Target, the bacterial acyl-coenzyme A thioesterase THEM4: MRKILNPYHDCSGDEYNCFGCSPNNGIGLHLHFFEDGEELYAEWQPDANYMGYPGILHGGIQATLLDEIGGWVVYIKCETVGVTQDMTVKYLNPLRMDKGKVSLRAKLIEQTEKNAIILATIFDGSGKLCSEATLNYFIYPQSIAVKRFYYPGIEAFYEAAEVLDDNEL

Starting minibinder, 65 residues: MTTDELFRRSEAVIRAGIPGLEFAMVYYRIVGQLRGRRMEGAERERALRLVQELKAARAEAKRQQ

Here is the predicted structure of the unmutated complex.
Amino acid sequence: MRKILNPYHDCSGDEYNCFGCSPNNGIGLHLHFFEDGEELYAEWQPDANYMGYPGILHGGIQATLLDEIGGWVVYIKCETVGVTQDMTVKYLNPLRMDKGKVSLRAKLIEQTEKNAIILATIFDGSGKLCSEATLNYFIYPQSIAVKRFYYPGIEAFYEAAEVLDDNEL
Amino acid sequence: MTTDELFRRSEAVIRAGIPGLEFAMVYYRIVGQLRGRRMEGAERERALRLVQELKAARAEAKRQQ
């Protein structure tokens, strides 16, 4: 698996405070991602603050996890920015919080000029499939993503800016 | 985005002195174009200078935090 970097990690919380992925959101999920062939992958440690029924991760938090990894598939596989147009979540088994880190996987199923269809799944710490989503993102042309949504280019997700020097350019 | 627009926005980021979303976008776009060899001559020299100025502005902003 290849690690995916967050090109916005140094941004102040005033400008970048995403609940899913910002490292600076004090109540956020702090997700980070890996690329594994056609899929993105993440692990996440359940936090008691996000409990639904006793010992079970809240269904809304599960939906947030699914949507966040889906949005990162748009960043990485579509090389642009998107917004969630619709999402269908199926809750197949209760996600128990006492089984260790959950795992997330997502992949691009179809891309058209204006939309990306993504499948995403969550497994609990025992490896049981707990929930899945079909996500439909409206996607912007990359020129718009760069000009209006700060998309930095695909290379930014694999190359730390801090380590570059003049010899590498 | 045109190269002229990219450079203009980079200069504005340098003057503002505060790294943010705009900094991330302009910095990585210039670096990507330099690595892709899509710039030559005077344009390339200006891009290299802007990268150094962006790095300096980021470093200064972090010292003031």
């Amino acid at each position: 698996m290849r690690k995916i970097l967050n090109p916005y990690h140094d941004c102040s919380g005033d400008e970048y405070n995403c609940f899913g992925c910002s490292p600076n959101n004090g109540i956020g999920l702090h997700l980070h991602f890996f690329e594994d062939g056609e899929e993105l992958y993440a692990e996440w440690q359940p936090d008691a603050n996000y409990m639904g029924y006793p010992g079970i991760l809240h269904g809304g938090i599960q939906a947030t996890l699914l949507d966040e990894i889906g949005g990162w598939v748009v960043y990485i596989k579509c090389e642009t920015v998107g917004v969630t147009q619709d999402m269908t979540v199926k809750y197949l088994n209760p996600l128990r919080m006492d089984k260790g880190k959950v795992s997330l996987r997502a992949k691009l199923i179809e891309q058209t000029e204006k939309n990306a269809i993504i499948l995403a799944t969550i497994f609990d710490g025992s490896g049981k499939l707990c929930s899945e989503a079909t996500l439909n993102y409206f996607i912007y042309p990359q020129s718009i993503a760069v000009k209006r949504f700060y998309y930095p280019g695909i290379e930014a997700f694999y190359e730390a800016a801090e380590v570059l020097d003049d010899n590498e350019l | 985005m045109t190269t002229d627009e990219l450079f203009r926005r980079s200069e504005a980021v340098i003057r503002a002195g505060i790294p943010g979303l705009e900094f991330a976008m302009v910095y990585y776009r210039i670096v990507g174009q330099l690595r892709g060899r899509r710039m030559e001559g005077a344009e390339r020299e200006r891009a290299l200078r802007l990268v150094q100025e962006l790095k300096a502005a980021r470093a200064e902003a972090k010292r003031q935090q």

The site is mostly loop, joining the target's Pro7 to Tyr16 region with its C-terminal stretch from Val146 to Leu169. The binder lays helix 2 across this surface, while helix 3 meets the target's Asp10, Glu162 and Asp166 with polar side chains. All structures and binding effects described here come from computer prediction, not from experiment. Each variant is made from, and compared with, the best design so far, called the parent.

What happens with G20D, in the binder loop leading into helix 2?

Prediction: The substitution is computed to be strongly unfavorable. Gly20 only grazes the target's Cys11 and Glu15, and with aspartate there the complex cannot be modelled reliably. The new side chain may crowd the loop or repel Glu15. The parent is kept.

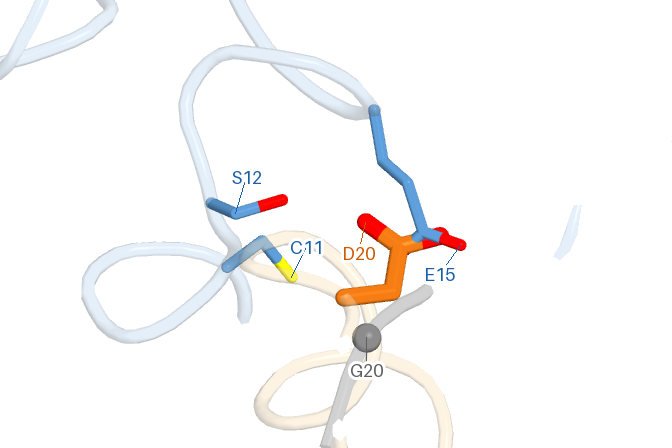
G20D is overlaid on the parent's pose near target Cys11, Ser12 and Glu15, with the old side chain gray, the new one orange and target residues blue. Each close-up shows one of several predicted models, with close polar atoms joined by dashes; a bond that most other predictions lack is treated as absent in the text.

How does E22F, near the start of helix 2, affect binding?

Prediction: This variant is predicted to bind much worse and is dropped. The binder's Glu22 rests against the target's Tyr150. Phenylalanine might seem a natural partner for that ring, but it yields no dependable binding arrangement, so greater hydrophobicity is apparently not enough.

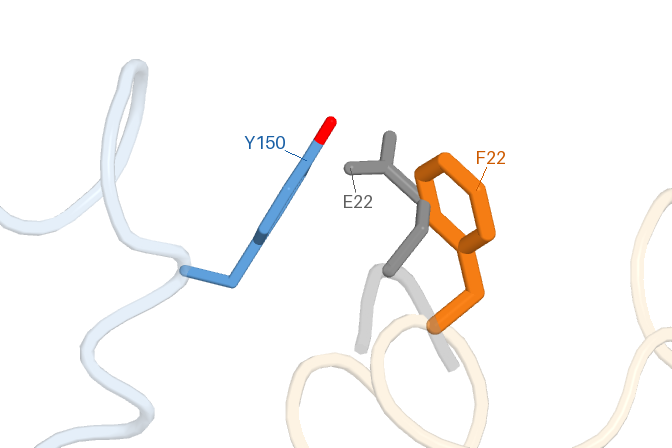
E22F is shown beside target Tyr150.

What about E22D at the same position?

Prediction: It is predicted to be very harmful, again leaving the binder's placement uncertain. Aspartate keeps the charge but is one methylene shorter. Together with E22F, this suggests that lying against the target's Tyr150 takes glutamate's particular length and flexibility. Glu22 stays.

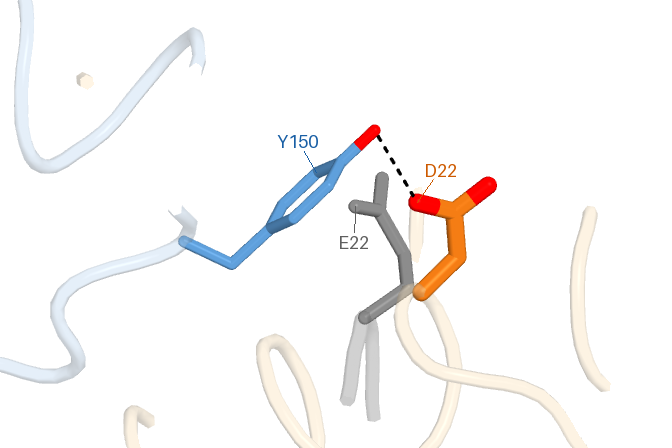
E22D is shown with target Tyr150.

What does L21W do in helix 2?

Prediction: Binding is predicted to be far worse. The binder's Leu21 nestles among the target's Tyr8, Glu15, Tyr16 and Tyr150, and its backbone hydrogen-bonds to Glu15. With tryptophan, no trustworthy complex emerges, perhaps because the rigid double ring is too large for this space. The variant is discarded.

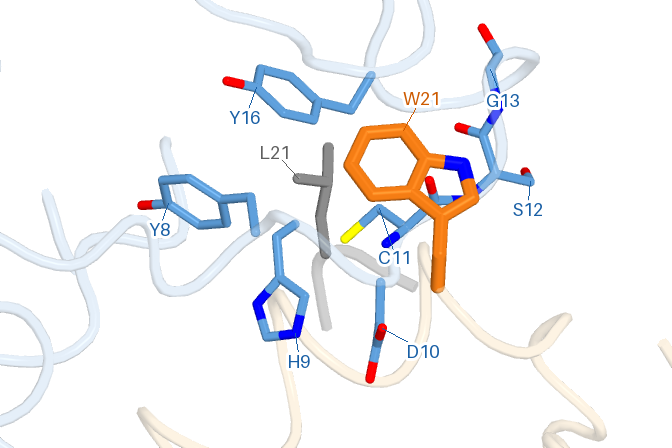
L21W is overlaid on the parent's pose near target Tyr8, His9 to Gly13, and Tyr16.

And how does L21M compare with the parent?

Prediction: The change is computed to be favorable, and this variant becomes the parent. Met21 retains the contacts with the target's Tyr8, Tyr16 and Tyr150. It loses those with Glu15, which the binder's Ile18 now touches. A flexible, unbranched chain probably adapts well to the surrounding rings, and sulfur generally interacts well with aromatics.

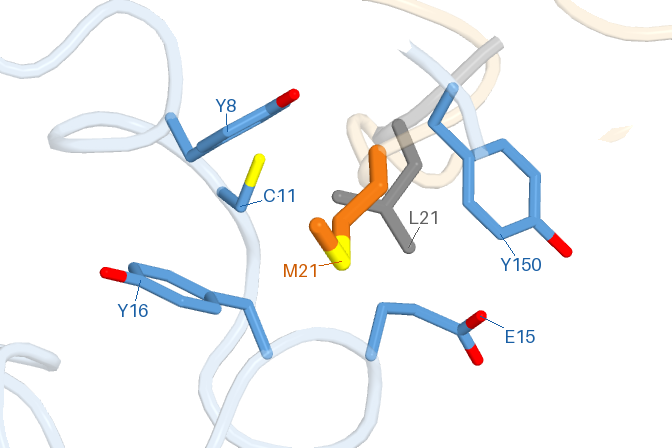
L21M is shown among target Tyr8, Cys11, Glu15, Tyr16 and Tyr150.

What follows from M21Y?

Prediction: A large loss of binding is predicted, so Met21 stays. Its fit among the target's tyrosines gives way to a complex too uncertain to interpret. Both aromatic residues tried here fare badly, which suggests room for an aliphatic chain but not for a ring.

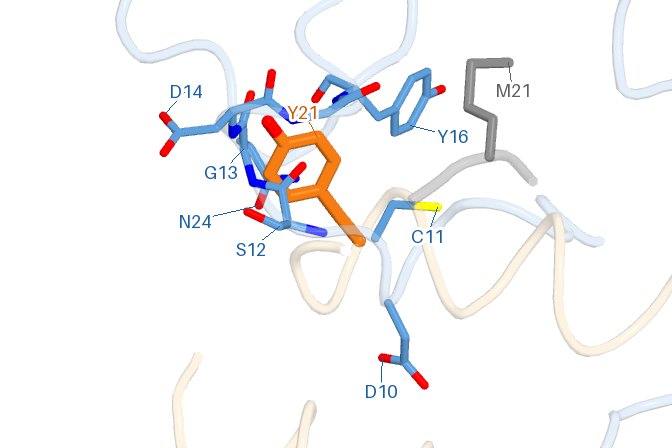
M21Y is overlaid on the parent's pose near target Asp10 to Tyr16 and Asn24.

Back in the loop, what is the effect of G20I?

Prediction: It is computed to be highly unfavorable and is not kept. Glycine's light touch on the target's Cys11 and Glu15 is replaced by no reliable pose at all. Isoleucine is uncharged, so repulsion cannot explain both results at this position. More likely the loop needs glycine's small size or its backbone freedom.

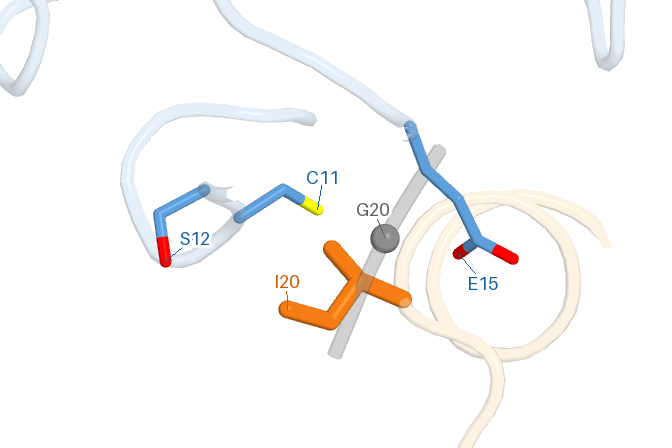
G20I is shown near target Cys11, Ser12 and Glu15.

How does R29Q, midway along helix 2, fare?

Prediction: The variant is predicted to bind better and takes over as parent. Arg29 touches the target's Val146. Gln29 keeps that contact, reaches Pro152 and hydrogen-bonds to its backbone, a job that plausibly suits a shorter, neutral amide. The gain comes even though the binder's Tyr27 lets go of the target's Ala161 and its Arg35 loses a salt bridge to Glu159.

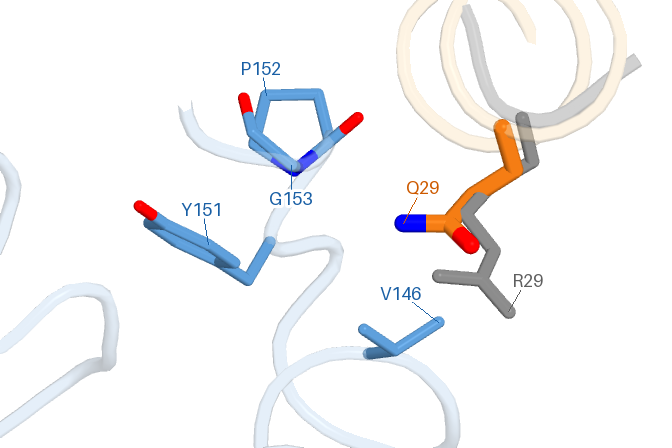
R29Q is shown with target Val146, Tyr151, Pro152 and Gly153.

What does K62P do near the end of helix 3?

Prediction: It is predicted to be harmless but no improvement, and Lys62 is retained. The lysine forms a salt bridge with the target's Asp10, whereas proline merely brushes Ser12. Meanwhile, the binder's Tyr27, Tyr28 and Arg35 rearrange their contacts. The bridge seems dispensable, and a helix breaker probably costs little so close to the chain's end.

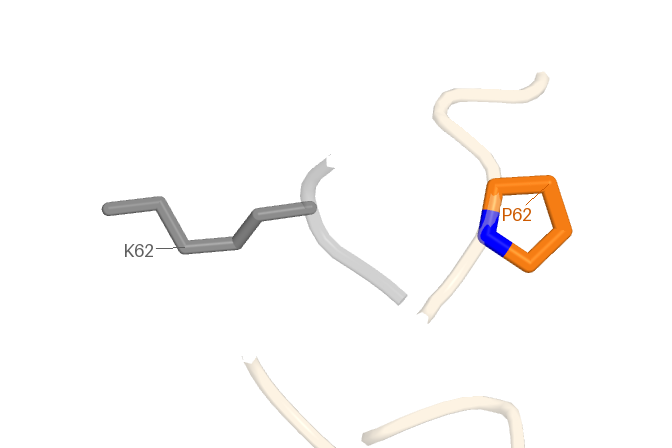
K62P is shown with the parent overlaid on the variant's pose and no target residue near enough to draw.

What is the result of M25I in helix 2?

Prediction: This variant is predicted to bind far worse and is set aside. Met25 spans the target's Val146 and Tyr150, but isoleucine reaches only Tyr150. Although the binder's Met21 gains a contact with Cys11, its Glu22 leaves Tyr150, and its Arg9 and Pro19 lose hydrogen bonds to the backbone of the target's Lys147 and Ser12, respectively. A shorter chain that branches near the helix may unsettle the whole fit.

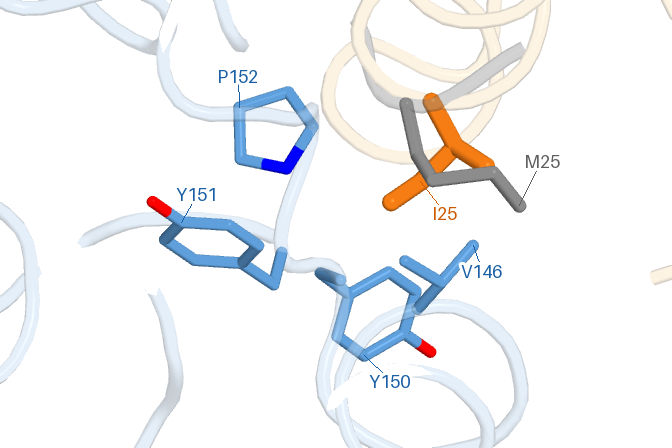
M25I is shown with target Val146, Tyr150, Tyr151 and Pro152.

One residue earlier, what does A24V do?

Prediction: The substitution is predicted to be helpful and is carried forward. Ala24 touches only the target's Tyr8, while valine also meets Pro7 and Pro152, probably filling a small hydrophobic gap. The binder's Tyr27 now lies against Ala161 and Leu164, and its Tyr28 trades contact with Pro7 for a hydrogen bond to the Glu159 backbone. Its Arg35 leaves Leu164. These shifts also accompany K62P, so valine's own contacts are the likelier cause.

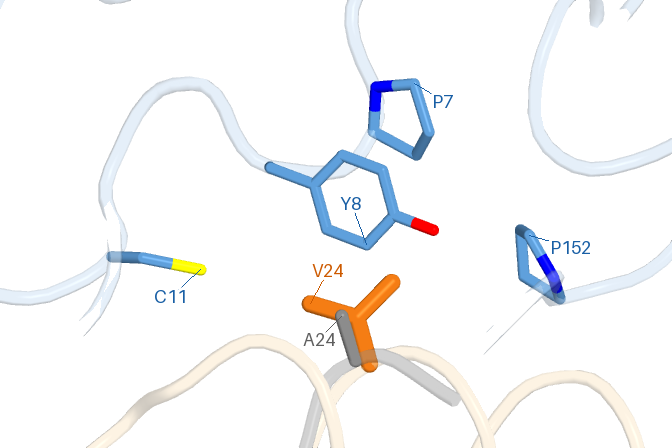
A24V is shown among target Pro7, Tyr8, Cys11 and Pro152.

How does Y27L in helix 2 change things?

Prediction: It is computed to be about neutral, and the parent stands. Tyr27 leans on the target's Ala161 and Leu164, while leucine makes no lasting contact. The binder's Lys55 gains a hydrogen bond to the Leu164 backbone. Either that compensates, or the ring contributes little.

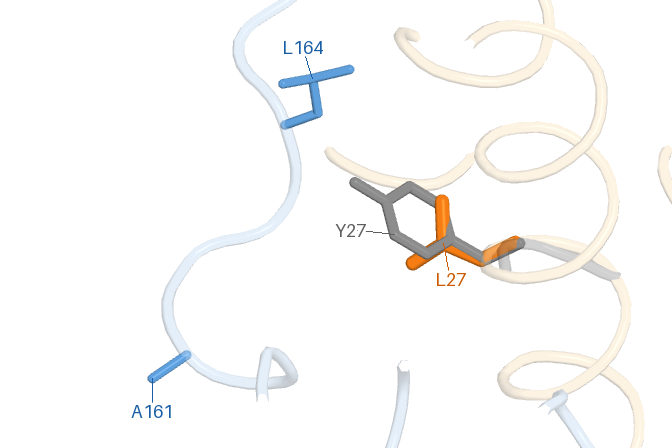
Y27L is shown near target Ala161 and Leu164.

What happens with M25L?

Prediction: The variant is predicted to bind worse, so Met25 remains. Leucine still touches the target's Val146 and Tyr150, while the binder's Arg35 exchanges its Glu168 salt bridge for contact with Leu169. The local contacts do not explain the loss. Both branched replacements trail methionine, hinting that its slender shape matters.

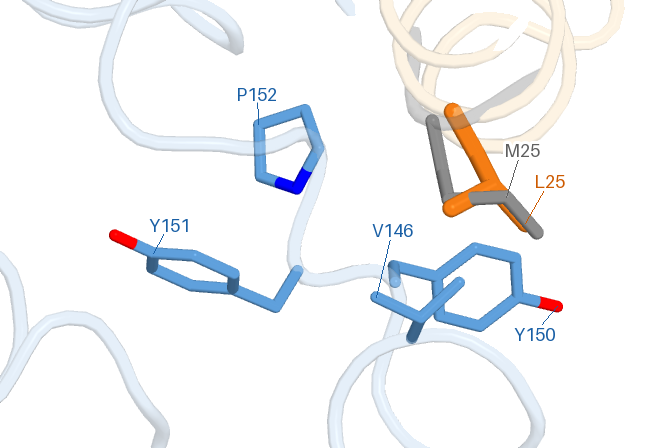
M25L is shown with target Val146, Tyr150, Tyr151 and Pro152.

What is the effect of Y27W?

Prediction: Predicted binding is essentially unchanged, and Tyr27 is kept. Tryptophan touches the same target residues, Ala161 and Leu164, while the binder's Arg35 loses a salt bridge to Glu155. With a smaller and a larger side chain both tolerated, this position appears undemanding.

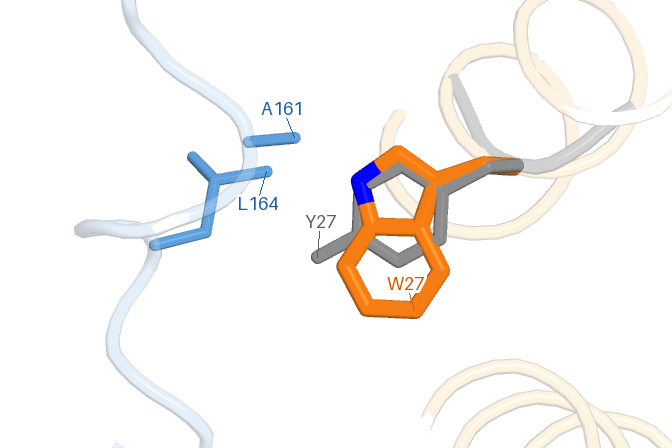
Y27W is shown beside target Ala161 and Leu164.

How does F23W, early in helix 2, fare?

Prediction: It is computed to be favorable, giving a new parent. Phe23 has no consistent contact with the target, but tryptophan reaches Ala161. The longer ring system probably extends the nonpolar interface. Here too the binder's Arg35 loses its bridge to the target's Glu155, apparently at little cost.

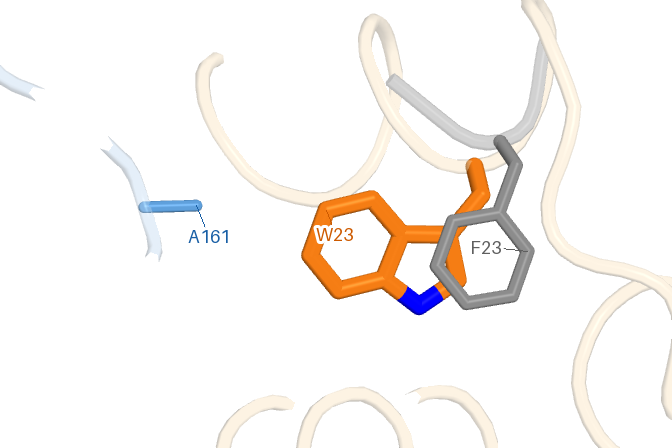
F23W is shown with target Ala161.

Further along helix 2, what does V31F do?

Prediction: The substitution is predicted to make little difference and is not adopted. In the parent, Val31 just skims the target's Leu169, whereas phenylalanine lies against Leu164, Asp165 and Leu169. These residues belong to the target's tail, which may be too mobile to reward extra contact.

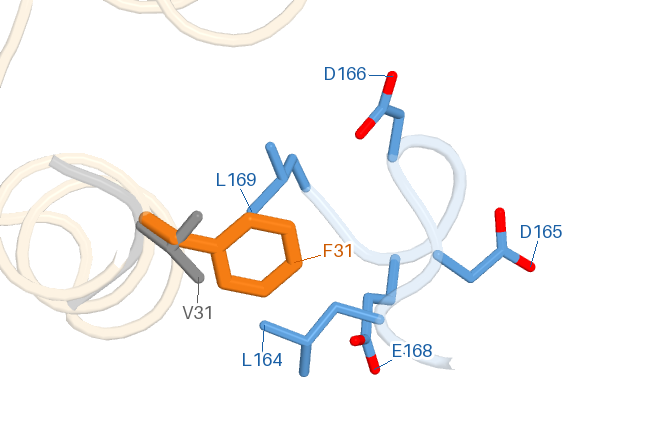
V31F is shown near target Leu164, Asp165, Asp166, Glu168 and Leu169.

What comes of Y28W in the middle of helix 2?

Prediction: It is computed to be roughly neutral, so Tyr28 stays. Tyrosine sits against the target's Pro152, Ala156, Ala161 and Leu164 and hydrogen-bonds to the backbone of Glu159 and Ala161. Tryptophan gives up those bonds but adds contact with Glu155 and Glu159. The binder's Val31 and Val51 replace its Leu34 against the target's Leu169, and its Arg35 regains the Glu155 bridge. Gains and losses may simply cancel.

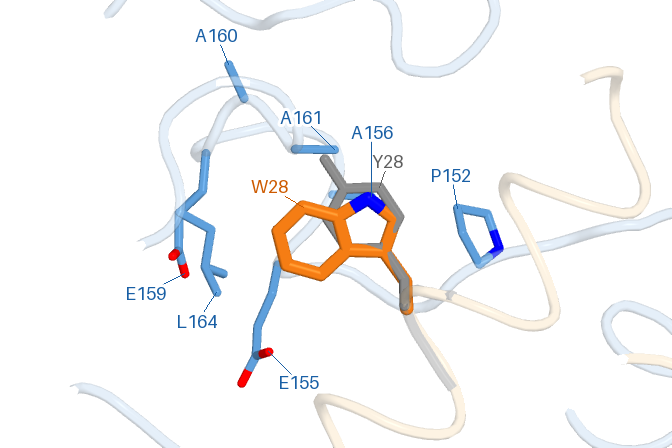
Y28W is shown among target Pro152, Glu155, Ala156, Glu159, Ala160, Ala161 and Leu164.

The best design overall is L21M+F23W+A24V+R29Q, which is predicted to bind far better than the start and has a confidently modelled interface.

Final sequence: MTTDELFRRSEAVIRAGIPGMEWVMVYYQIVGQLRGRRMEGAERERALRLVQELKAARAEAKRQQ

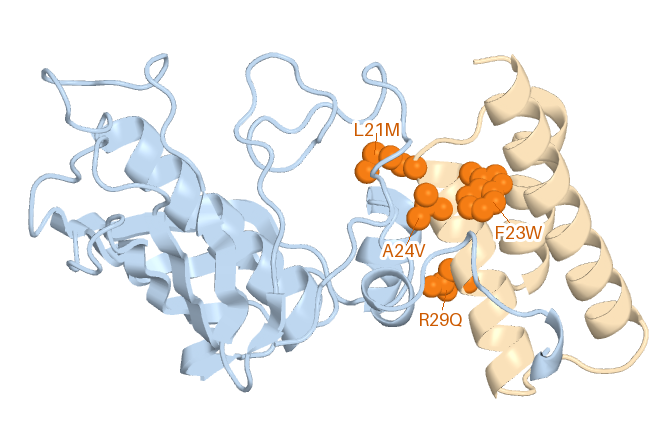
The final complex is shown with the target pale blue, the binder pale orange and the substituted side chains as orange spheres.

For this target, the predictions favor a closely fitted helix 2 preceded by glycine at binder position 20. They favor flexible methionines at 21, among the target's Tyr8, Tyr16 and Tyr150, and at 25, across its Val146 and Tyr150. Glutamate is preferred at 22, also against Tyr150. Valine at 24 fits between the target's Pro7, Tyr8 and Pro152, tryptophan at 23 reaches its Ala161, and glutamine at 29 bonds to its Pro152 backbone. Either tyrosine or tryptophan serves at 28.

Around this core, the binder's Arg35, Lys55, Arg58 and Lys62 pair with acidic target residues in the final model, though only Lys62 is tested, and it appears replaceable. Positions 27 and 31 are also tolerant, with no predicted gain from extra bulk. The predictions argue against aspartate or isoleucine at 20, aromatic rings at 21, aspartate or phenylalanine at 22, and branched side chains at 25.